# Weighing substitutions in a nanobody against a TIGR02453 family protein

The starting design is a nanobody whose CDR2 and CDR3 lie across the strands of a TIGR02453 family protein from Eubacteriales. CDR3 also reaches an arginine-rich target loop, while the framework rests against a helical region.

Target sequence: MFEGFSGATVDFMWGIRFNNEKSWFEAHKEEYLTHFQRPMKALANEVYDRFLDKHPDLDLVCKVSRIYRDARRLFGRGPYKDHLWLSLVRPHVEPGSEPVFWFELEPEGWSCGMGFWMAPAVTMAKLRARMDRDPKPMEQLARRLNKQDQFILEGEDYKRPKAAPSPLLQPWYSKKSFALSHSAPHQELLWSHDLADTLVDSFEFLLPYYQYILSLSGDPDPRQA

Starting design: EVQLLESGGGEVQPGGSLRLSCAASGFDVKNSVTSWYRQAPGKQREWVSTIKQSGVALYAESVKGRFTISRDNAKNTLYLQMSSLRAEDTAVYYCATQPSTLGWGWDDPPMYWGQGTLVTVKP

The predicted pose of the binder on its target:
């Protein structure tokens, strides 16, 4: 059962960021396991179980990131990440081809949301074509997002975006990729079980956006017409 | 390539204000997580503030309420407005970035650093 992260979690993350070497990690490995890795795994398991209990038809698995960096992506840094995340994803799809639900804890704060790290160009083209052909479903989703202030639409815009079918859709129409995200500093929420409740509620709120994006897979590729 | 150039450092009296700038090239600040760090003589580098792609600003406890991070996307420039300065704020201030589309650690991009600008708060 997830019972919270702690100040020791934050201390470890800053420590490994600035002492990113095996000797330091091994000397602090018990702090990592006790205050970061095991709580992250407990959070992931609880959120996954509770979310899937409400939505048993979703074909999701739960992943927790590893502390070890990919040896090919060190870029002159040490071998350890200074942050961890959990994600809910569909199994057996190309990585990055579909949106994911996530929670990330980092030295500066935390975030959660649903979306893409870098959306496939075909997916974004299909989204725009849907908005052109039938704007109302996406307008309803956009209005729903605009009625609250916890999650915001993030992502890089095209430098010269085409005009959307309506002003309401322009932020979505302009995106090369996107996520719906919440970012915050470290706060009391992280130190208690309440974080698990918050994540389940967050993923529930984001689910209609997730399902709408998944529904694009059956659409024809508009770039080939 | 990614480059960061800090400016605006100098000497200031206690209680005074300074505005630091960080001119960025090789990436767009609006699409990146960008931060200020500082290093006082004889101490380890410490985090000061971060602005996320969304515009969400995060602050170290020691500077909260006194410092404000911001950016000008048109000028591709990050700022740190410092007020109510104290002797313990004396340090070299560094701009840093992880250029990423969304700012969570999915791809774990490298961090790039500027050369620093000195801020001295006179006793």
């Amino acid at each position: 059962m997830f019972e919270g992260f702690s100040g020791a979690t934050v201390d470890f993350m800053w420590g490994i960021r600035f002492n990113n070497e095996k000797s330091w990690f091994e000397a602090h490995k018990e702090e990592y396991l006790t205050h970061f890795q095991r709580p992250m795994k407990a959070l992931a398991n609880e959120v996954y179980d509770r979310f899937l209990d409400k939505h048993p038809d979703l074909d999701l698995v739960c992943k927790v990131s590893r502390i070890y960096r990919d040896a090919r992506r060190l870029f002159g840094r040490g071998p350890y990440k200074d942050h961890l995340w959990l994600s809910l994803v569909r199994p057996h799809v190309e990585p990055g081809s579909e949106p994911v639900f996530w929670f990330e804890l980092e030295p500066e704060g935390w975030s959660c949301g649903m979306g893409f790290w870098m959306a496939p160009a075909v997916t974004m083209a299909k989204l725009r074509a849907r908005m052109d052909r039938d704007p109302k479903p996406m307008e309803q989703l956009a209005r729903r997002l605009n009625k609250q202030d916890q999650f915001i639409l993030e992502g890089e815009d095209y430098k010269r975006p085409k005009a959307a079918p309506s002003p309401l859709l322009q932020p979505w129409y302009s995106k090369k990729s996107f996520a719906l995200s919440h970012s915050a500093p470290h706060q009391e929420l992280l130190w208690s079980h309440d974080l698990a409740d918050t994540l389940v509620d967050s993923f529930e709120f984001l689910l209609p956006y997730y399902q709408y994006i998944l529904s694009l897979s059956g659409d024809p590729d508009p770039r080939q017409a | 390539e990614v480059q960061l150039l800090e400016s605006g450092g100098g000497e200031v009296q206690p209680g005074g204000s300074l505005r630091l700038s960080c001119a960025a090239s090789g990436f767009d600040v609006k699409n990146s997580v960008t931060s200020w760090y500082r290093q006082a003589p004889g101490k380890q580098r410490e985090w000061v503030s971060t602005i996320k792609q969304s515009g969400v600003a995060l602050y170290a406890e020691s500077v909260k309420g006194r410092f404000t991070i911001s950016r000008d996307n048109a000028k591709n420039t990050l700022y740190l407005q410092m007020s109510s300065l104290r002797a313990e704020d004396t340090a070299v201030y560094y701009c840093a970035t992880q250029p990423s589309t969304l700012g969570w650690g999915w791809d774990d991009p490298p961090m790039y650093w500027g050369q620093g600008t000195l801020v001295t708060v006179k006793p």

Numbering is sequential along each chain, with no antibody scheme. All structures, and all judgments of whether binding rises, falls or holds, are computed rather than measured. Substitutions are made in the binder's parent sequence, the best design so far, and judged against it.

## Design 1

What do p.Asp107Tyr and p.Pro109Glu do in CDR3?

They bring a predicted loss. Tyr107 keeps the backbone hydrogen bond to target Arg73 but loses the salt bridge, which Glu109 takes over. Binder Trp106 also leaves target Trp117. The relocated charge apparently fails to compensate, though neither substitution is isolated.

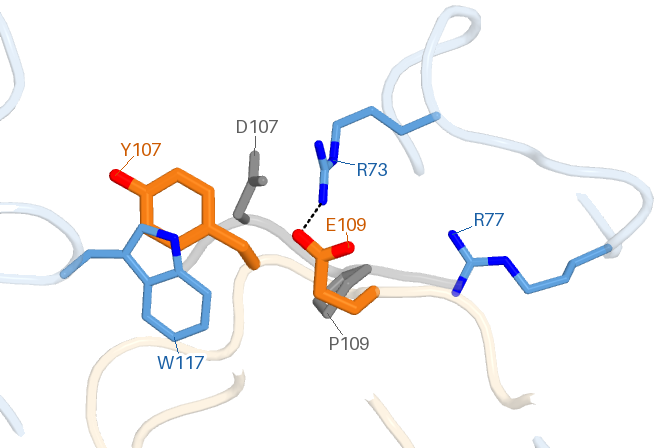
Substitutions p.Asp107Tyr and p.Pro109Glu, old side chains gray and new orange, with target Arg73, Arg77 and Trp117 in blue. Each close-up shows one of several predicted models, with close polar atoms joined by dashes; the description keeps to bonds found in a majority of the models.

## Design 2

How does p.Leu58Ala in CDR2 fare?

It is predicted to be strongly deleterious. Leu58 nestles against target Glu108, Ala184 and Pro185, and with alanine the binder cannot be placed reliably. A methyl group is probably too small to cover this patch.

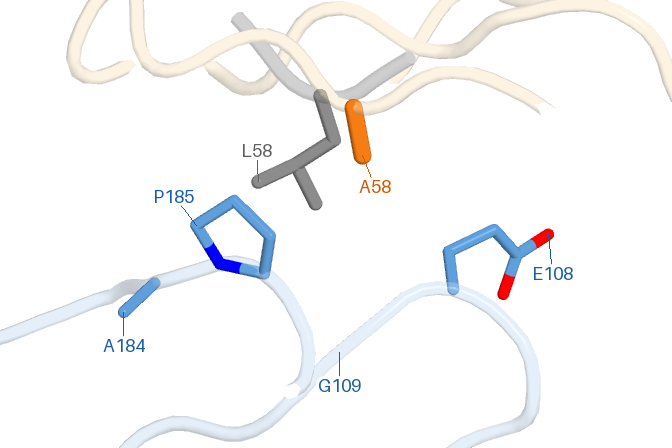
Substitution p.Leu58Ala beside target Glu108, Gly109, Ala184 and Pro185.

## Design 3

What follows from p.Gln53Lys in CDR2 with p.Asp107Trp in CDR3?

The pair is expected to reduce affinity. Gln53 grazes target Glu154, whereas Lys53 finds no lasting partner. Trp107 lies against target Arg73 and Trp117 without aspartate's salt bridge or backbone hydrogen bond. Binder Trp106 again leaves target Trp117, suggesting that a neighboring ring disturbs it.

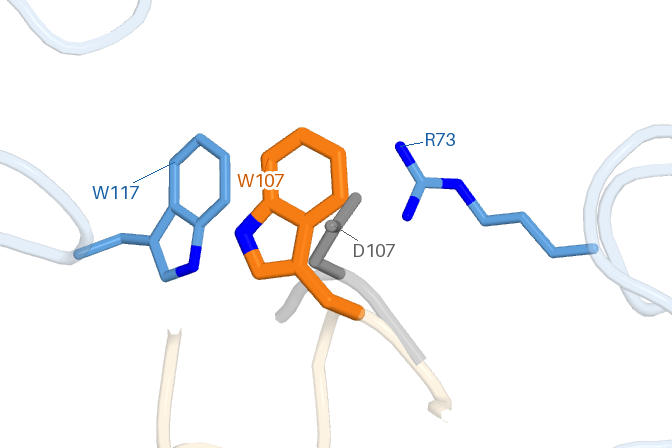
Substitution p.Asp107Trp with target Arg73 and Trp117.

## Design 4

What happens when CDR3 takes p.Asp107Gln and p.Asp108Tyr?

A large loss is predicted. The two aspartates form salt bridges to target Arg69, Arg73 and Arg77, and the variant has no dependable binding arrangement. Removing both charges plausibly weakens attraction to this basic loop.

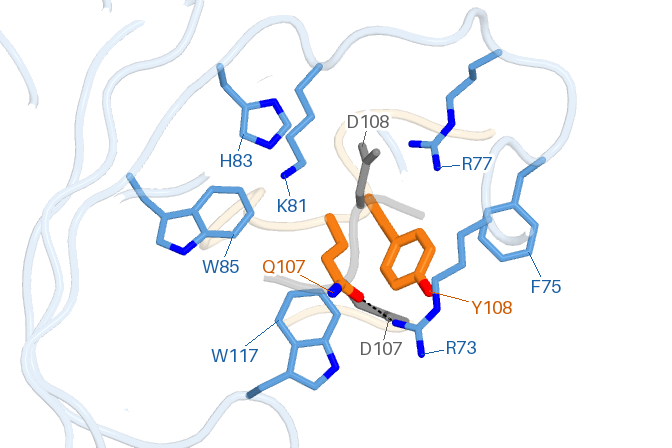
Substitutions p.Asp107Gln and p.Asp108Tyr near target Arg73, Phe75, Arg77 and His83.

## Design 5

How do p.Ser100Arg and p.Leu102Trp in CDR3 affect binding?

They give a predicted gain and enter the parent sequence. Neither serine nor arginine at binder position 100 holds a steady contact. Leu102 meets target Trp117 and Glu154, while the broader tryptophan spans target Glu154, Gly155 and Glu156. Binder Trp104 and Gly105 gain contacts with target Trp85 and His83, respectively. Better loop seating may explain the result, but neither substitution earns sole credit.

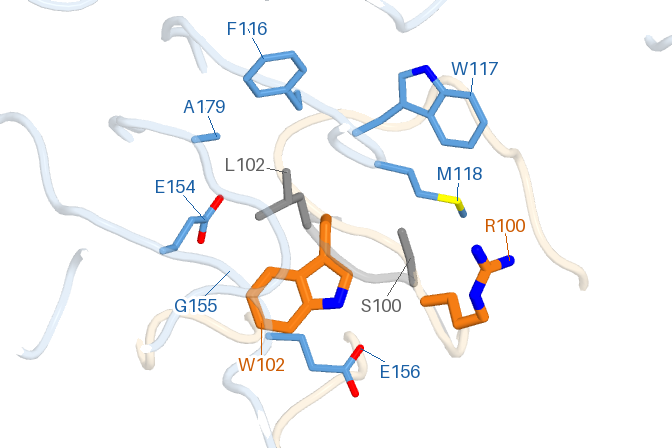
Substitutions p.Ser100Arg and p.Leu102Trp with target Trp117, Glu154, Gly155 and Glu156.

## Design 6

What is the effect of p.Ser54Asn in CDR2?

It is expected to enhance affinity and is carried forward. In the parent sequence, Ser54 rests against target Glu154. Asn54 also reaches target Ile152 and hydrogen-bonds to target Glu154 and Ser183, probably because its longer amide can both donate and accept. The predicted gain comes even though binder Asp107 loses its salt bridge to target Arg73.

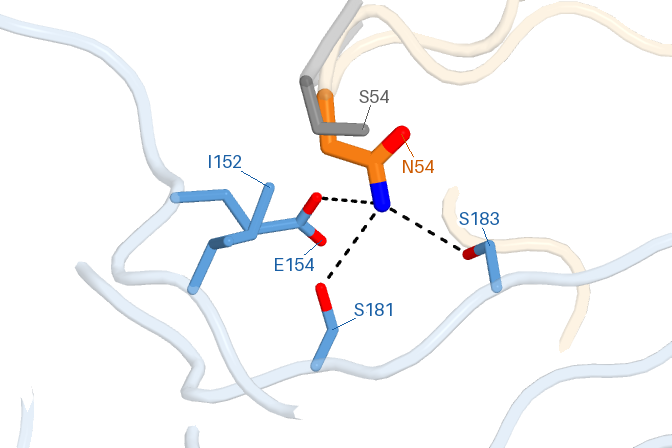
Substitution p.Ser54Asn among target Ile152, Glu154, Ser181 and Ser183.

## Design 7

How does CDR2's p.Leu58Ala behave alongside CDR3's p.Trp106Met?

The predicted loss is large. Met106 preserves contact with target Trp117, but of leucine's partners Ala58 keeps only target Pro185. Given Design 2, the shortened side chain at 58 is the likelier cause.

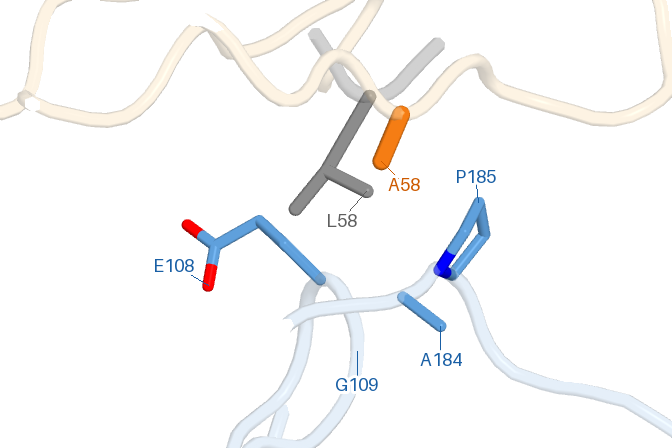
Substitution p.Leu58Ala facing target Glu108, Ala184 and Pro185.

## Design 8

What do p.Thr50Trp and p.Asn54Ala do in CDR2?

They are expected to reduce affinity sharply. Thr50 only brushes target Glu108, and Trp50 only brushes target Glu106. Ala54 cannot make the amide's hydrogen bonds, and binder Lys52 loses its salt bridge to target Glu106. Added bulk and missing polar contacts may both contribute.

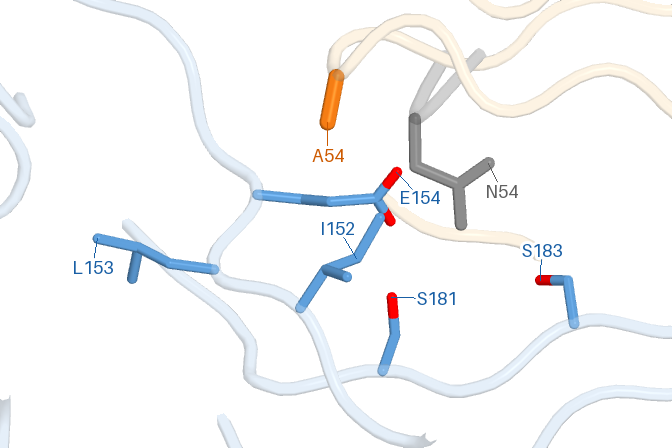
Substitution p.Asn54Ala near target Ile152, Glu154, Ser181 and Ser183.

## Design 9

What results from p.Leu58Gly in CDR2 with p.Gly105Phe in CDR3?

The combination is predicted to be highly deleterious. Gly105 skims target Trp85, whereas Phe105 settles against target Trp85, Val100 and Trp102. However, Gly58 nearly abandons leucine's patch, and binder Asn54 loses target Ile152 and Glu154. The new hydrophobic contacts seem unable to offset a loosened CDR2.

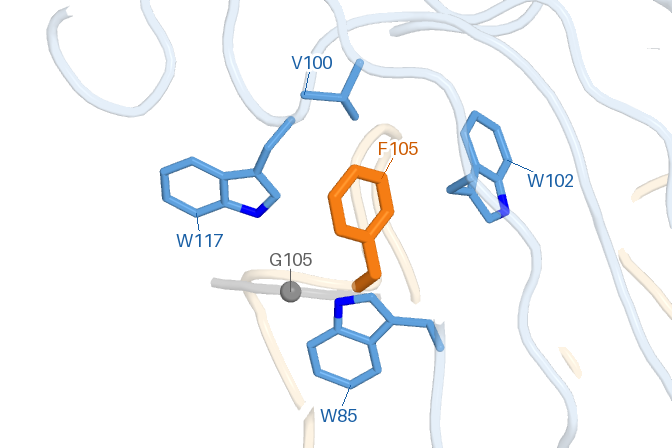
Substitution p.Gly105Phe with target Trp85, Val100, Trp102 and Trp117.

## Design 10

How does CDR3 respond to p.Trp102Phe and p.Trp106Pro?

The pair is predicted to be beneficial and joins the parent sequence. Phe102 stays on target Glu154 while exchanging target Gly155 for Trp117 and Ala179. Pro106 retains contact with target Trp117. The smaller aromatic ring may fit this nonpolar surface better, and proline may stiffen the loop, but their effects are not separated.

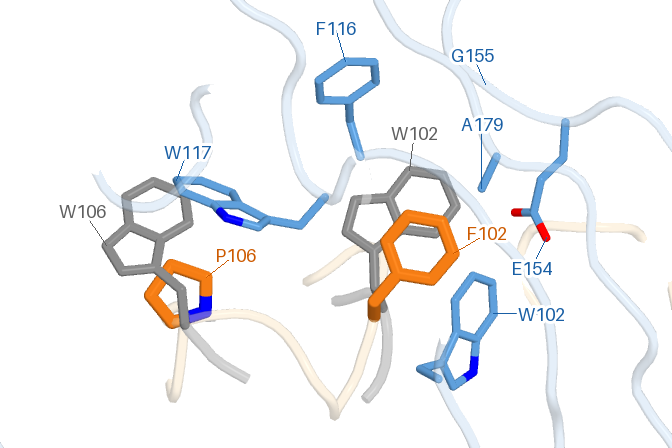
Substitutions p.Trp102Phe and p.Trp106Pro beside target Trp117, Glu154, Gly155 and Ala179.

## Design 11

What happens with p.Lys52His and p.Asn54Asp in CDR2?

Predicted affinity falls steeply. No trustworthy complex emerges, so any explanation rests on the old contacts. Histidine, mostly uncharged, is unlikely to preserve lysine's salt bridge to target Glu106. Asp54 would put a negative charge beside target Glu154, where asparagine donates a hydrogen bond.

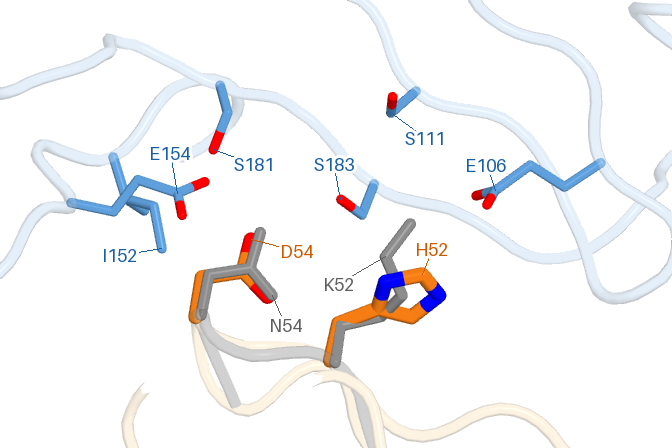
Substitutions p.Lys52His and p.Asn54Asp, overlaid on the earlier design's pose, with target Glu106, Glu154, Ser181 and Ser183.

## Design 12

How do p.Gln53Arg in CDR2 and p.Trp104Leu in CDR3 fare?

They yield a predicted loss. Arg53 turns a hydrogen bond with target Glu154 into a salt bridge, while binder Asn54 loses its bond there. Leu104 keeps target Trp85, Val100 and Trp102, but gives up tryptophan's backbone hydrogen bonds and its reach to target Glu104, Phe116 and Trp117. Leucine probably underfills this aromatic site.

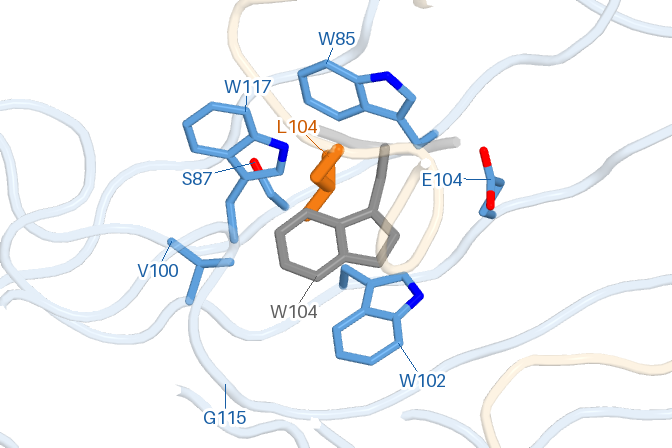
Substitution p.Trp104Leu among target Trp85, Val100, Trp102, Glu104 and Trp117.

## Design 13

What comes of p.Asn54Gly in CDR2 and p.Pro106Gly in CDR3?

They are expected to reduce affinity greatly. Gly54 makes a backbone hydrogen bond to target Glu154 but loses target Ile152, Ser181 and Ser183. Gly106 leaves target Trp117. Besides removing contact surface, the glycines may make both loops costlier to order.

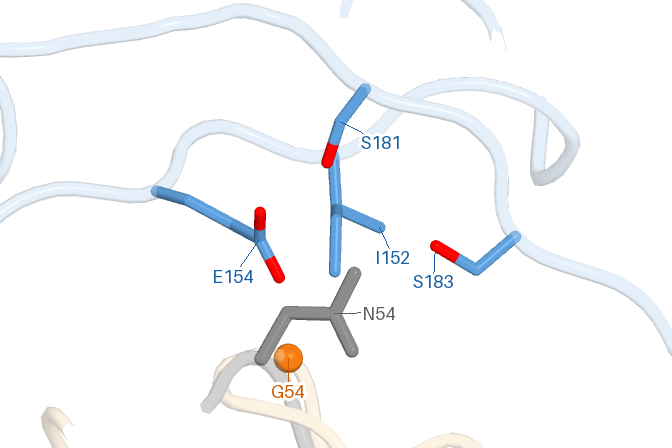
Substitution p.Asn54Gly with target Ile152, Glu154, Ser181 and Ser183.

## Design 14

What is the effect of p.Thr50Arg in CDR2 plus p.Asp108Tyr in CDR3?

The result is a large predicted loss. Unlike threonine, Arg50 forms salt bridges with target Glu106 and Glu108. Tyr108 reaches target His83 and Glu104 but forfeits aspartate's bridges to target Arg69 and Arg77. Together with Design 4, this suggests that the negative charge matters, although neither design isolates it.

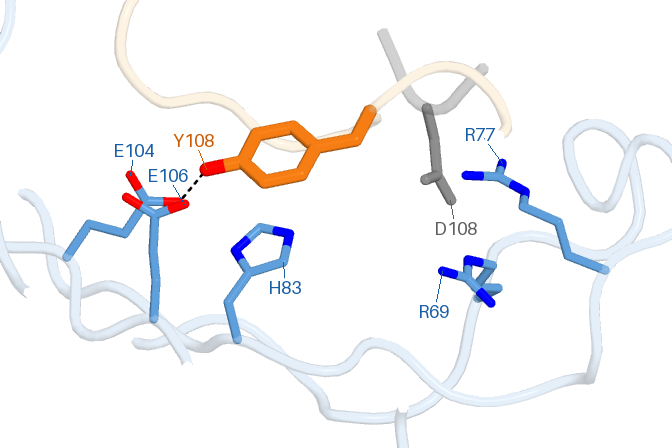
Substitution p.Asp108Tyr near target Arg69, Arg77, His83 and Glu104.

## Design 15

What do p.Pro106Tyr and p.Pro109Asp do in CDR3?

They are predicted to be strongly deleterious. Asp109 keeps the backbone hydrogen bond to target Arg77, but Tyr106 has only glancing contact with target Trp117. Binder Phe102 loses target Trp117 and Ala179, and binder Asp108 loses target Arg69. Replacing both prolines may alter the loop shape that positions these residues.

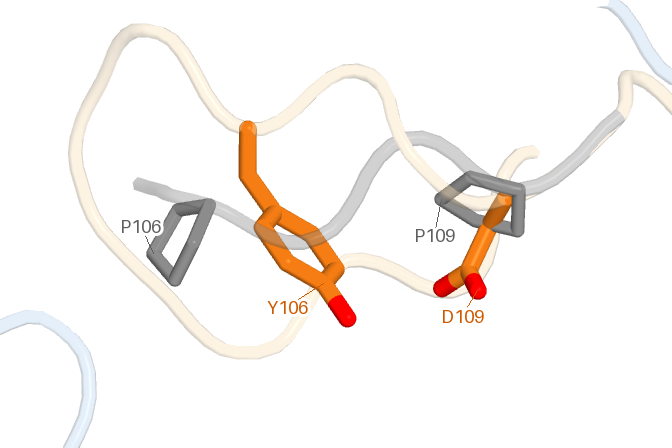
Substitutions p.Pro106Tyr and p.Pro109Asp, with the old binder overlaid on the new pose and no target residue near enough to draw.

## The resulting nanobody

Design 10 is the best overall, with a large predicted gain over the start. It carries p.Ser54Asn, p.Ser100Arg, p.Leu102Phe and p.Trp106Pro, and its interface is modelled with confidence.

Final sequence: EVQLLESGGGEVQPGGSLRLSCAASGFDVKNSVTSWYRQAPGKQREWVSTIKQNGVALYAESVKGRFTISRDNAKNTLYLQMSSLRAEDTAVYYCATQPRTFGWGPDDPPMYWGQGTLVTVKP

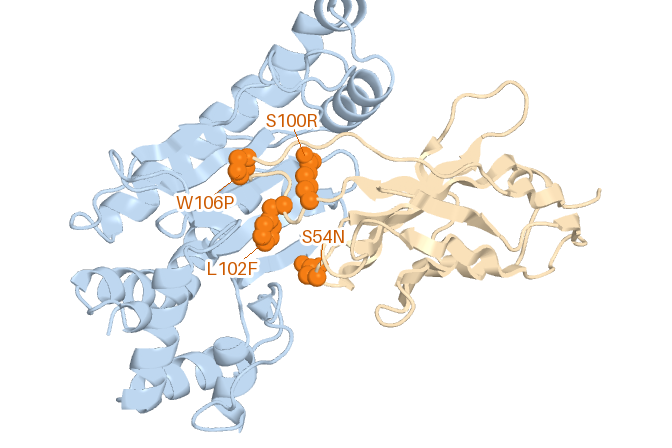
The whole final complex, target pale blue and binder pale orange, with side chains that differ from the start as orange spheres.

## What this target wants

In CDR2, the predictions favor a substantial hydrophobic side chain, leucine, at 58 and a neutral amide, asparagine, at 54. Single substitutions support both, while the other preferences are inferred from pairs and contacts. Positively charged Lys52 complements target Glu106.

In CDR3, they favor phenylalanine at 102, a broad tryptophan at 104 for the target's aromatic site, and compact proline at 106 against target Trp117. Acidic Asp108 suits target Arg69 and Arg77.

They disfavor shrinking binder positions 54, 58 or 104, removing the charge at 52 or 108, placing an acid beside target Glu154, putting large rings at binder position 107, and replacing Pro106 and Pro109 together. New contacts elsewhere should not be expected to repay the loss of these core interactions.